Side-chain edits to a minibinder against a Rosoideae phosphodiesterase family protein

The target is an RNA ligase/cyclic nucleotide phosphodiesterase family protein from Rosoideae, or possibly one domain of it: MPISPEQEALEAQRDAQEVHRYAVWGIIPDNVLSRIKKVMEGLREEFGGPEVEPHITMVGSCLMTEDEAINTFRGACNAIKQFYCKVDNLETSQFYFQCVSLVIEISEDLRWETLRFAGCMGRPFPCMPHLSLLYGYLTEEEKKRAQEKVLAMDESITDLGFTLSRAALYRVNFADRTQKSWEKILECNLRVN

The starting design is a minibinder of 63 residues: MEEDYREYRYISPKGKILYLYKYLKNGFYYVKNEDGEIVVDLSDQPFAQNIEEVKEIIAEIEK

In silico complex, binder last:
């Protein structure tokens, strides 16, 4: 089938644009945001690491032009329903981006909405629901102290629950572990029902 | 421990010998150098699927 002149023009414009890596972050709602930031700040004061906006990664690395990323992201947000997140546990690990994190309970809604969002972005990602509180590499003793510090700062944080109702599109750069060069491009609301 | 991983030896564009691992518990990749140090950590980016994307990221980092 021959493509229209309009479609040819759009494809030429797309082909001229630079490709970057994009991710989608679930935005932490205001009603719990300050509690989470306070814990993250306390951990950074003792253990170091970069300041990063609290989030749940919904879709990982996608190679796209910025126009493709924006259009696909908007379409995904219009199709995906907001969902409830409940903290299941506080964990530590050997991995930089999950040094100290809140593990989110895998509910049916969370599983299906995040998988469907990833599908809209062209990615079949496994669900890995977490909210990172500290970035870095700590010793086993330091990780134990970090867990104790989190609970001392907010003993009920492991019972935390919130609704993810907004998402943000980020341009990401894996060479920059501080995430300072990672740029928020756009925010969109998820569907209410 | 019991966390499964799949190891793949890879020579980077700059000639570094790297060991690519998939952490099967959480489905993400990480990369160690010959000294056992983690030099690429994708734990915030749940890559589902393949080592070719990891190789692309290694090339981006080495630029």
């Amino acid at each position: 089938m021959p493509i229209s002149p309009e479609q040819e023009a759009l494809e030429a414009q797309r082909d001229a644009q630079e490709v970057h890596r994009y991710a989608v972050w679930g935005i932490i709602p205001d009603n719990v945001l300050s509690r989470i930031k306070k814990v993250m700040e306390g951990l950074r004061e003792e253990f170091g690491g970069p300041e990063v906006e609290p989030h749940i990664t919904m879709v990982g690395s996608c190679l796209m032009t910025e126009d493709e990323a924006i259009n696909t992201f908007r379409g995904a947000c219009n199709a995906i329903k907001q969902f409830y997140c409940k903290v299941d546990n506080l964990e530590t690990s050997q991995f930089y981006f999950q040094c100290v994190s809140l593990v989110i309970e895998i509910s049916e809604d969370l599983r299906w909405e995040t998988l469907r969002f990833a599908g809209c972005m062209g990615r079949p990602f496994p669900c890995m629901p977490h909210l990172s509180l500290l970035y870095g590499y700590l010793t086993e003793e330091e990780k134990k102290r970090a867990q104790e510090k989190v609970l001392a700062m907010d003993e009920s944080i492991t019972d935390l629950g919130f609704t993810l109702s907004r998402a943000a599109l980020y341009r990401v750069n894996f060479a920059d572990r501080t995430q300072k060069s990672w740029e928020k491009i756009l925010e969109c609301n998820l569907r209410v029902n | 421990m019991e966390e499964d991983y799949r190891e793949y030896r890879y020579i980077s564009p700059k000639g570094k010998i790297l060991y690519l691992y998939k952490y099967l518990k959480n489905g993400f990749y990480y990369v160690k150098n010959e000294d056992g140090e983690i030099v690429v950590d994708l734990s915030d980016q749940p890559f589902a699927q393949n080592i070719e994307e990891v190789k692309e990221i290694i090339a981006e980092i080495e630029k």

The site on the target is mostly loops. One carries the aromatic run Phe95, Tyr96 and Phe97, and another carries Phe174, Ala175 and Arg177. Gly60, Ser61, Arg123 and Met128 also lie in loops, while strands contribute Arg21, Thr57 and His130.

Every structure and outcome here is computed, and none comes from a binding experiment. Each mutant is made from and compared with the baseline, the best design so far, beginning with the starting sequence. All edits are to the binder.

Loop residue Ala48 grazes target Pro124 and Pro126, and Ile57, in the binder's helix, rests on target Arg21 and Phe174. Does changing Ala48 to Val and Ile57 to Tyr favour binding or disfavour it? The prediction disfavours it. The mutant has no reliable placement on the target. Both side chains grow, so crowding is plausible, but this pair cannot show which edit is responsible.

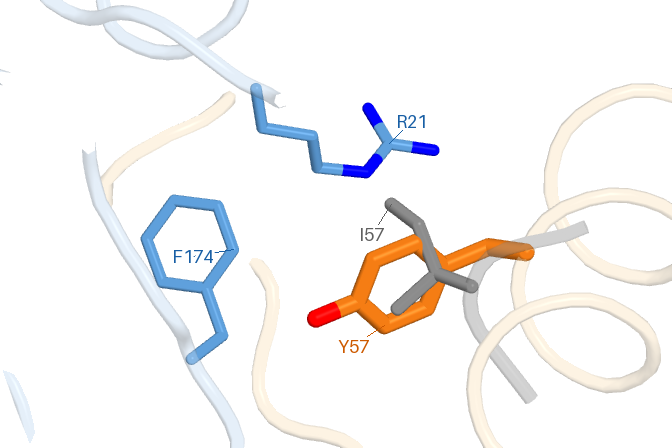
Ile57 to Tyr, with the old side chain in gray, the new one in orange, and target Arg21 and Phe174 in blue. These views use one predicted model apiece and draw its polar contacts as dashes; some don't hold up in repeat predictions, and the text doesn't count them.

Loop residue Asp44 hydrogen-bonds to target Thr57 and His130 and lies against Phe97. Does predicted binding rise after Asp44 to Ile? No, it stays about flat, and Asp44 is kept. The isoleucine finds no steady partner. Binder Ser43 loses its backbone hydrogen bond to target Gln98, while binder Gln49 gains one to target Arg123. The aspartate's bonds appear to be dispensable or compensated for.

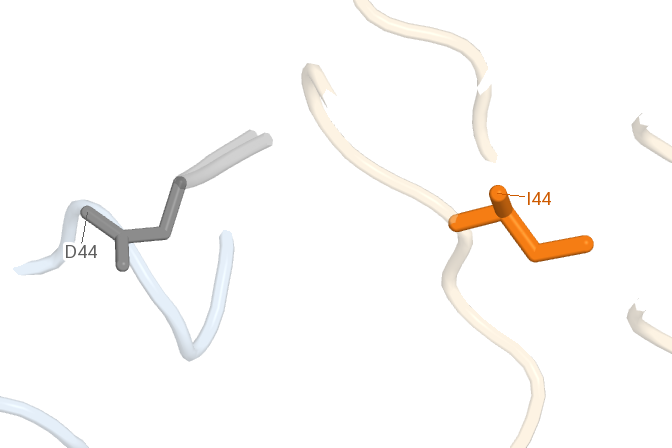
Asp44 to Ile, with the old binder laid onto the new pose and no target residue near enough to draw.

Loop residue Phe47 touches target Ser61, and helix residue Glu53 forms a salt bridge with target Arg123. Do Phe47 to Tyr and Glu53 to Asn make this a weaker binder? Yes, it is predicted to be weaker, with no dependable bound arrangement. Neutral asparagine cannot keep the salt bridge, which is a likely cost, though the tyrosine's added hydroxyl may also matter.

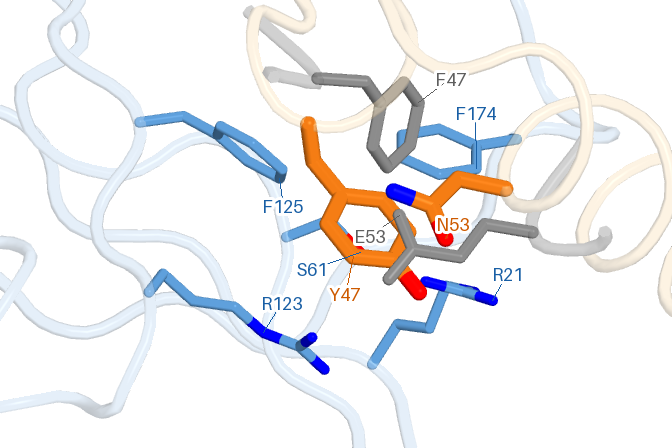
Phe47 to Tyr and Glu53 to Asn, with target Arg21, Ser61, Arg123, Phe125 and Phe174.

Tyr30, on the binder's third strand, leans on target Phe95. Does Tyr30 to Met favour binding or disfavour it? It favours predicted binding, and Met30 joins the baseline. Methionine still meets Phe95, while binder Asn26 and Ser43 lose their packing against target Met128 and Gln98, respectively. A flexible side chain may fit the ring more comfortably, but the contacts alone do not explain the gain.

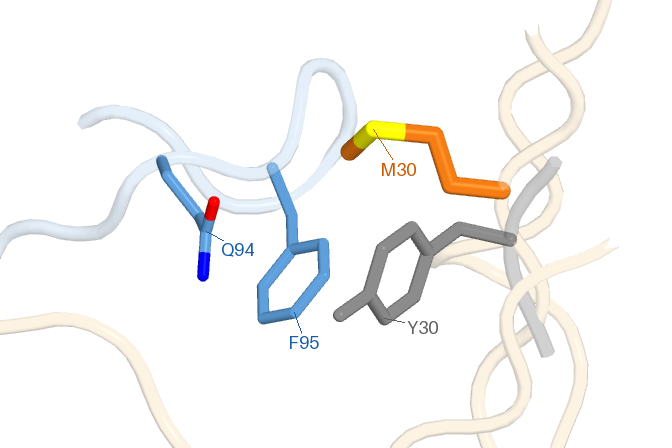
Tyr30 to Met, beside target Gln94 and Phe95.

Tyr23, on the binder's second strand, also lies against target Phe95. Does binding rise after Tyr23 to Thr? No, it is predicted to fall, and the binder's position becomes uncertain. Threonine is probably too short to cover Phe95 as the aromatic ring does.

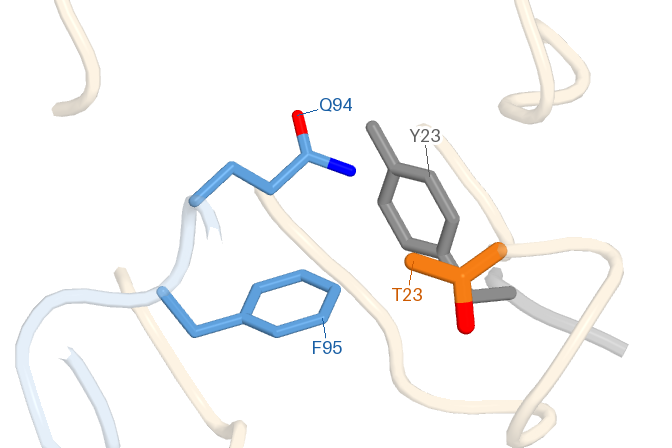
Tyr23 to Thr, beside target Gln94 and Phe95.

Helix residue Glu56 makes a salt bridge with target Arg21. Does Glu56 to Arg make this a weaker binder? Yes, far weaker in the prediction, which yields no trustworthy complex. The edit swaps an attractive charge pair for two positive charges, so repulsion is the likely cause.

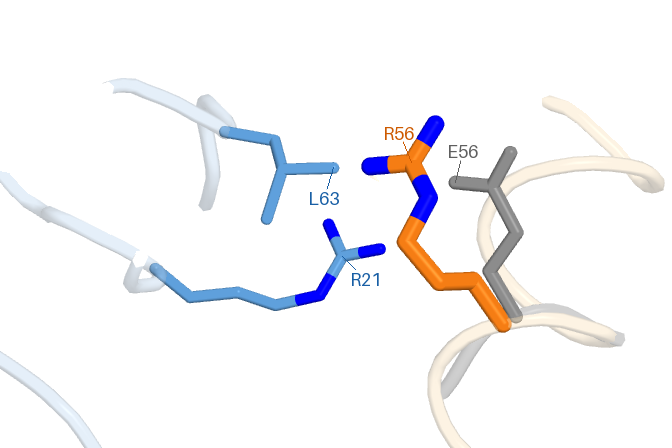
Glu56 to Arg, with the mutant laid onto the earlier design's pose near target Arg21 and Leu63.

In the binder's loop, Gln45 hydrogen-bonds to the backbone of target Gly60 and Ser61 and rests against Gly60 and Phe174. Its neighbour Pro46 touches target Cys127. Does changing Gln45 to Glu and Pro46 to Val favour binding or disfavour it? The prediction favours it, and both edits are carried forward. Glu45 bonds to the backbone of target Cys127 and Met128, and Val46 settles against target Gly60 and Pro126. Elsewhere, binder Glu3 reaches target Phe95, and the backbone of binder Ile38 bonds to target Arg177. Removing proline's backbone constraint may let the loop reseat, but this mutant alone cannot divide the credit.

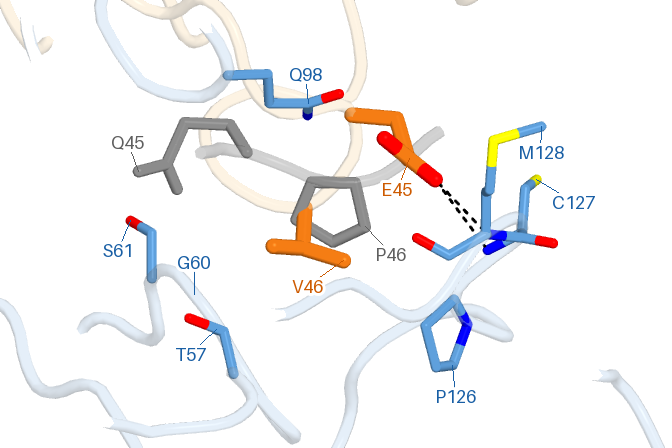
Gln45 to Glu and Pro46 to Val, among target residues including Gly60, Ser61, Pro126, Cys127 and Met128.

Val40, on the binder's fourth strand, only brushes target Phe174. Binder Phe47 now nestles among target Gly60, Phe97 and Phe174, with its backbone bonded to Ser61. Does binding rise after Val40 to Tyr and Phe47 to Ala? No, computed binding falls. Tyr40 scarcely reaches target Arg177. Ala47 keeps the Gly60 contact and makes a backbone bond to target Arg123, but meets neither aromatic ring. That lost packing may outweigh several new hydrogen bonds, although neither edit is tested alone.

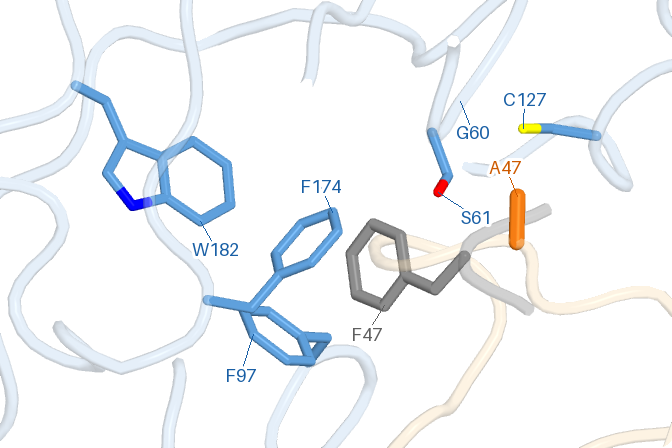
Phe47 to Ala, with target Gly60, Ser61, Phe97, Cys127, Phe174 and Trp182.

Loop residue Ser43 touches target Phe95 and hydrogen-bonds to the backbone of Tyr96. Does Ser43 to Val make this a weaker binder? Yes, it is modelled as weaker. Valine contacts target Phe95, Phe97 and Gln98 but has no hydroxyl to bond with, and the contacts recently gained by binder Glu3 and Ile38 disappear. A small hydrogen-bonding group seems to suit this spot better than extra nonpolar surface.

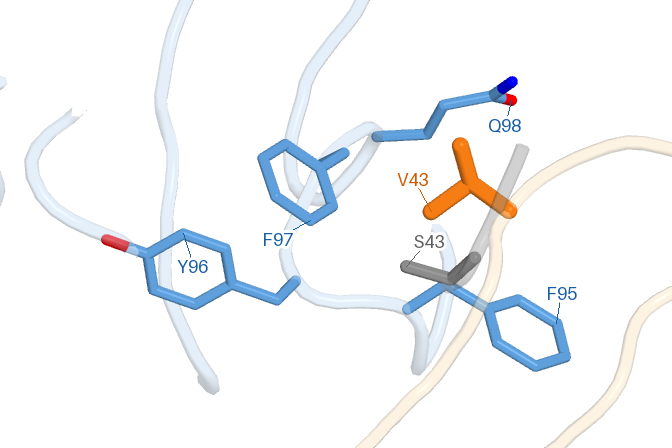
Ser43 to Val, beside target Phe95, Tyr96, Phe97 and Gln98.

Phe28, on the binder's third strand, lies against target Phe95 and Gln98. Helix residue Glu60 rests on target Arg21 and forms a salt bridge with it. Does changing Phe28 to Pro and Glu60 to Asp favour binding or disfavour it? It strongly disfavours predicted binding, leaving no clear bound position. Proline removes a ring and tends to disrupt strands, while aspartate keeps the charge but shortens its reach. Either or both could account for the loss.

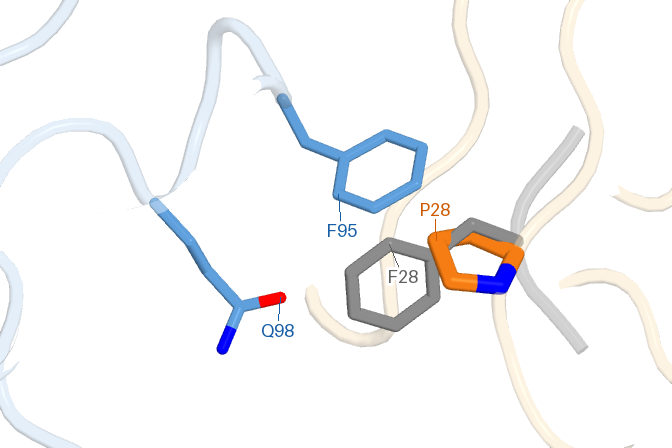
Phe28 to Pro, with target Phe95 and Gln98.

Helix residue Ile57 still sits against target Arg21 and Phe174. Does binding rise after Ile57 to Tyr alone? No, it falls steeply in the prediction. Tyrosine keeps the Arg21 contact and bonds to the backbone of target Ala175, but gives up Phe174. Farther off, binder Ile38 loses its bond to target Arg177, and binder Asp41 leaves target Phe97. The larger ring probably fits poorly and shifts the binder, which may also help explain the earlier mutant containing it.

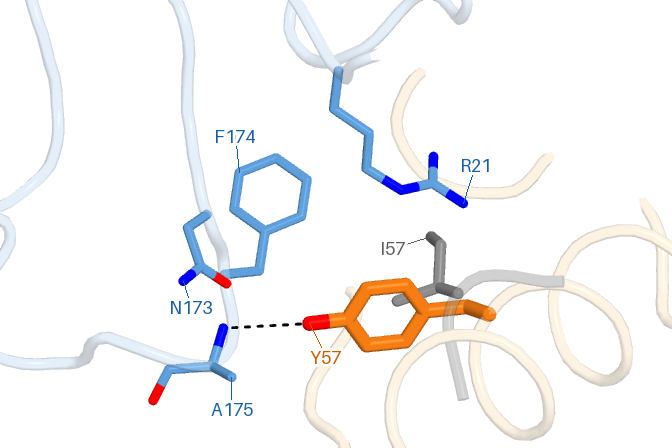
Ile57 to Tyr, with target Arg21, Asn173, Phe174 and Ala175.

Loop residue Glu45 touches target Cys127 and bonds to the backbone of Cys127 and Met128. Does Glu45 to Gln, which restores the starting residue, make this a weaker binder? No, it is predicted to be a stronger one, and it becomes the baseline. Gln45 rests on target Met128 without those bonds, so the contacts offer no obvious explanation; perhaps a neutral amide costs less to shield from water. This design differs from the earlier Met30 baseline only by Pro46 to Val, so the valine appears to deserve the credit for the paired edit's gain.

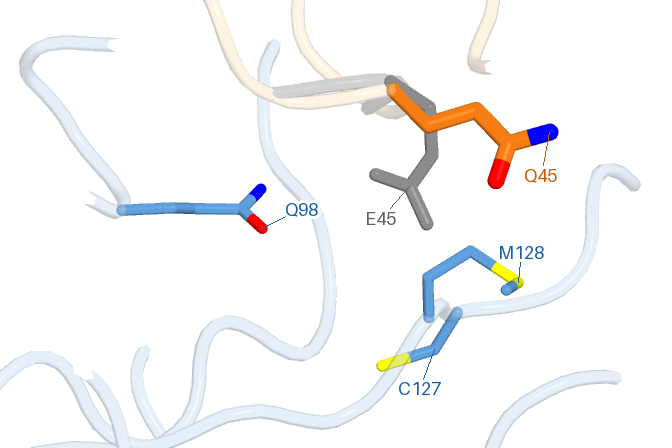
Glu45 to Gln, with target Gln98, Cys127 and Met128.

Helix residue Glu53 pairs with the positive charge of target Arg123. Does Glu53 to His favour binding or disfavour it? The prediction disfavours it heavily and cannot place the binder with confidence. Histidine is mostly neutral and would not replace the salt bridge. This fits the earlier mutant containing Asn53 and suggests that the negative charge matters.

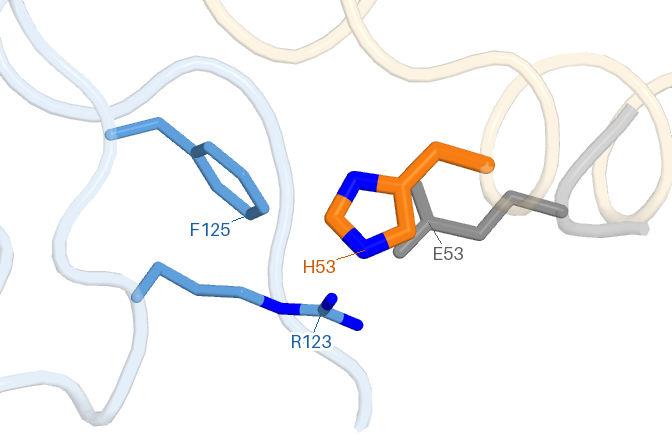
Glu53 to His, beside target Arg123 and Phe125.

Back in the binder's loop, Gln45 lies against target Met128. Does binding rise after Gln45 to Val? No, modelled binding falls sharply. Valine touches target Phe174 instead, while binder Ile38 parts from target Arg177 and binder Asp41 from target Phe97. A short, branched side chain may reshape this loop in a way that the longer glutamine and glutamate do not.

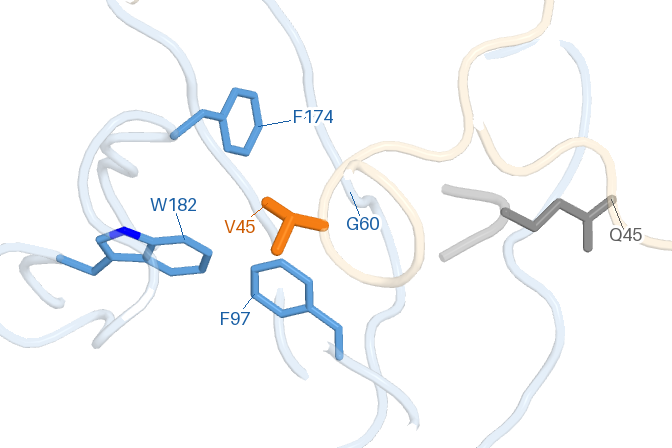
Gln45 to Val, with the old binder laid onto the new pose near target Gly60, Phe97, Phe174 and Trp182.

Asp41, on the binder's fourth strand, sits against target Tyr96 and Phe97 and hydrogen-bonds to Tyr137. Does Asp41 to Trp make this a weaker binder? Yes, it is expected to be far weaker, and no convincing complex emerges. Tryptophan removes the carboxylate that accepts the hydrogen bond and is probably too large for the space.

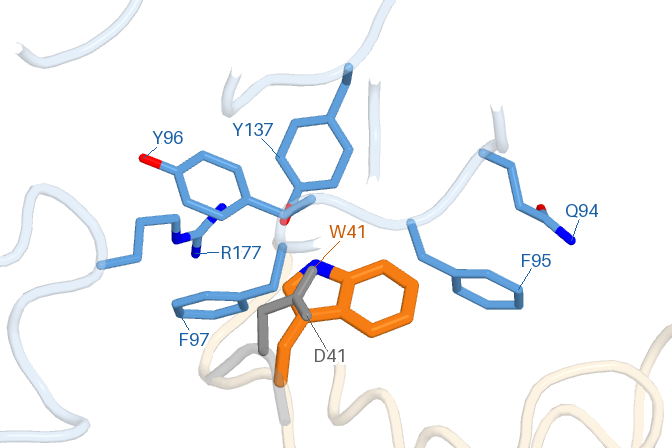
Asp41 to Trp, with the mutant laid onto the earlier design's pose near target residues including Tyr96, Phe97, Tyr137 and Arg177.

Strand residue Phe28 contacts target Phe95 and Gln98, while loop residue Ser43 touches target Phe95 and now bonds to the backbone of both Tyr96 and Phe97. Does changing Phe28 to Val and Ser43 to Asp favour binding or disfavour it? It disfavours computed binding by a wide margin. Val28 retains only Phe95, and Asp43 trades the backbone bonds for one to target Gln98. Losing the serine's bonds may hurt, as it seems to with Val43, but the missing ring could matter as much.

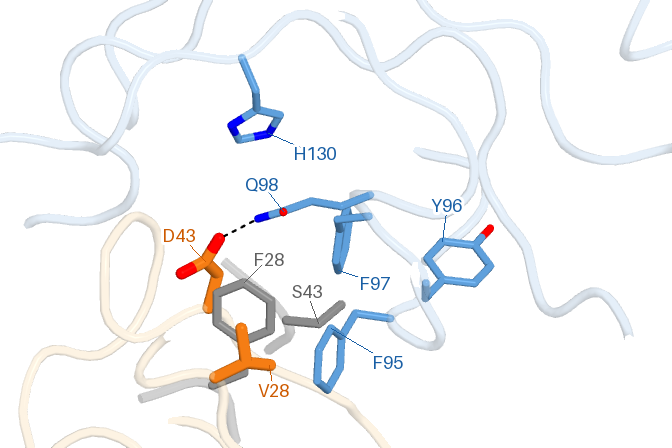
Phe28 to Val and Ser43 to Asp, with target Phe95, Tyr96, Phe97, Gln98 and His130.

Strand residue Tyr23 still rests on target Phe95. Does binding rise after Tyr23 to Asp? No, it is predicted to fall a long way. Aspartate leaves Phe95 and only skims target Gln94, and binder Ile38 and Asp41 lose contacts with target Arg177 and Phe97, respectively. As with threonine, a short polar side chain appears to be a poor substitute for the ring.

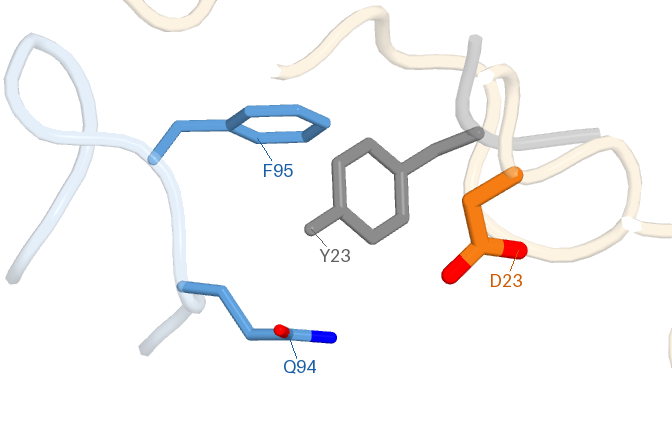
Tyr23 to Asp, beside target Gln94 and Phe95.

The best design overall carries Tyr30 to Met and Pro46 to Val, with Gln45 as it is at the start. Its predicted binding is far better than the starting design's, and its interface is modelled with confidence. Its sequence is: MEEDYREYRYISPKGKILYLYKYLKNGFYMVKNEDGEIVVDLSDQVFAQNIEEVKEIIAEIEK

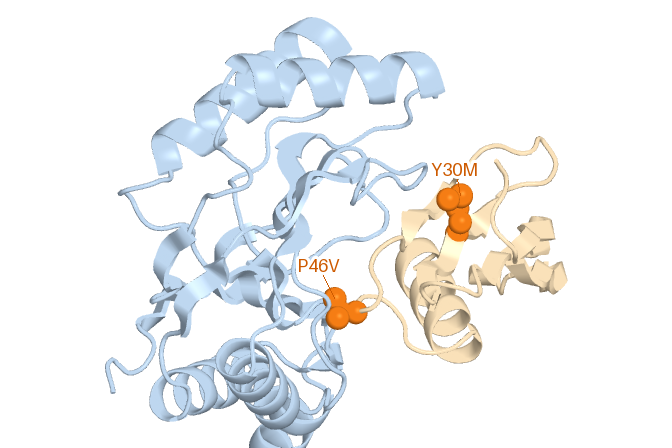
The whole final complex, with the target in pale blue, the binder in pale orange, and the changed side chains Met30 and Val46 as orange spheres.

The predictions favour a binder that surrounds target Phe95 with substantial nonpolar surface: rings at positions 23 and 28, and methionine over tyrosine at 30. Beside these they favour small polar side chains, with Asp41 bonding to target Tyr137 and Ser43 to the backbone of target Tyr96 and Phe97. Target Phe174 is covered by the binder's hydrophobic Leu42, Phe47, Ile57 and Ile61. The binder's loop fares best with glutamine at 45 and valine at 46, while position 44 tolerates isoleucine in the starting design. Along the helix, the predictions favour acidic residues facing the target's arginines, with Glu53 at Arg123 and Glu56 and Glu60 at Arg21.

They argue against removing or reversing those charges, placing bulky aromatics at 41 or 57, putting short polar residues at 23, or using valine at 43 or 45. Replacing the rings at 28 and 47 also looks unfavourable, though that evidence comes only from paired edits. A new hydrogen bond is no guarantee of better predicted binding, especially when packing against the target's aromatic rings is given up for it.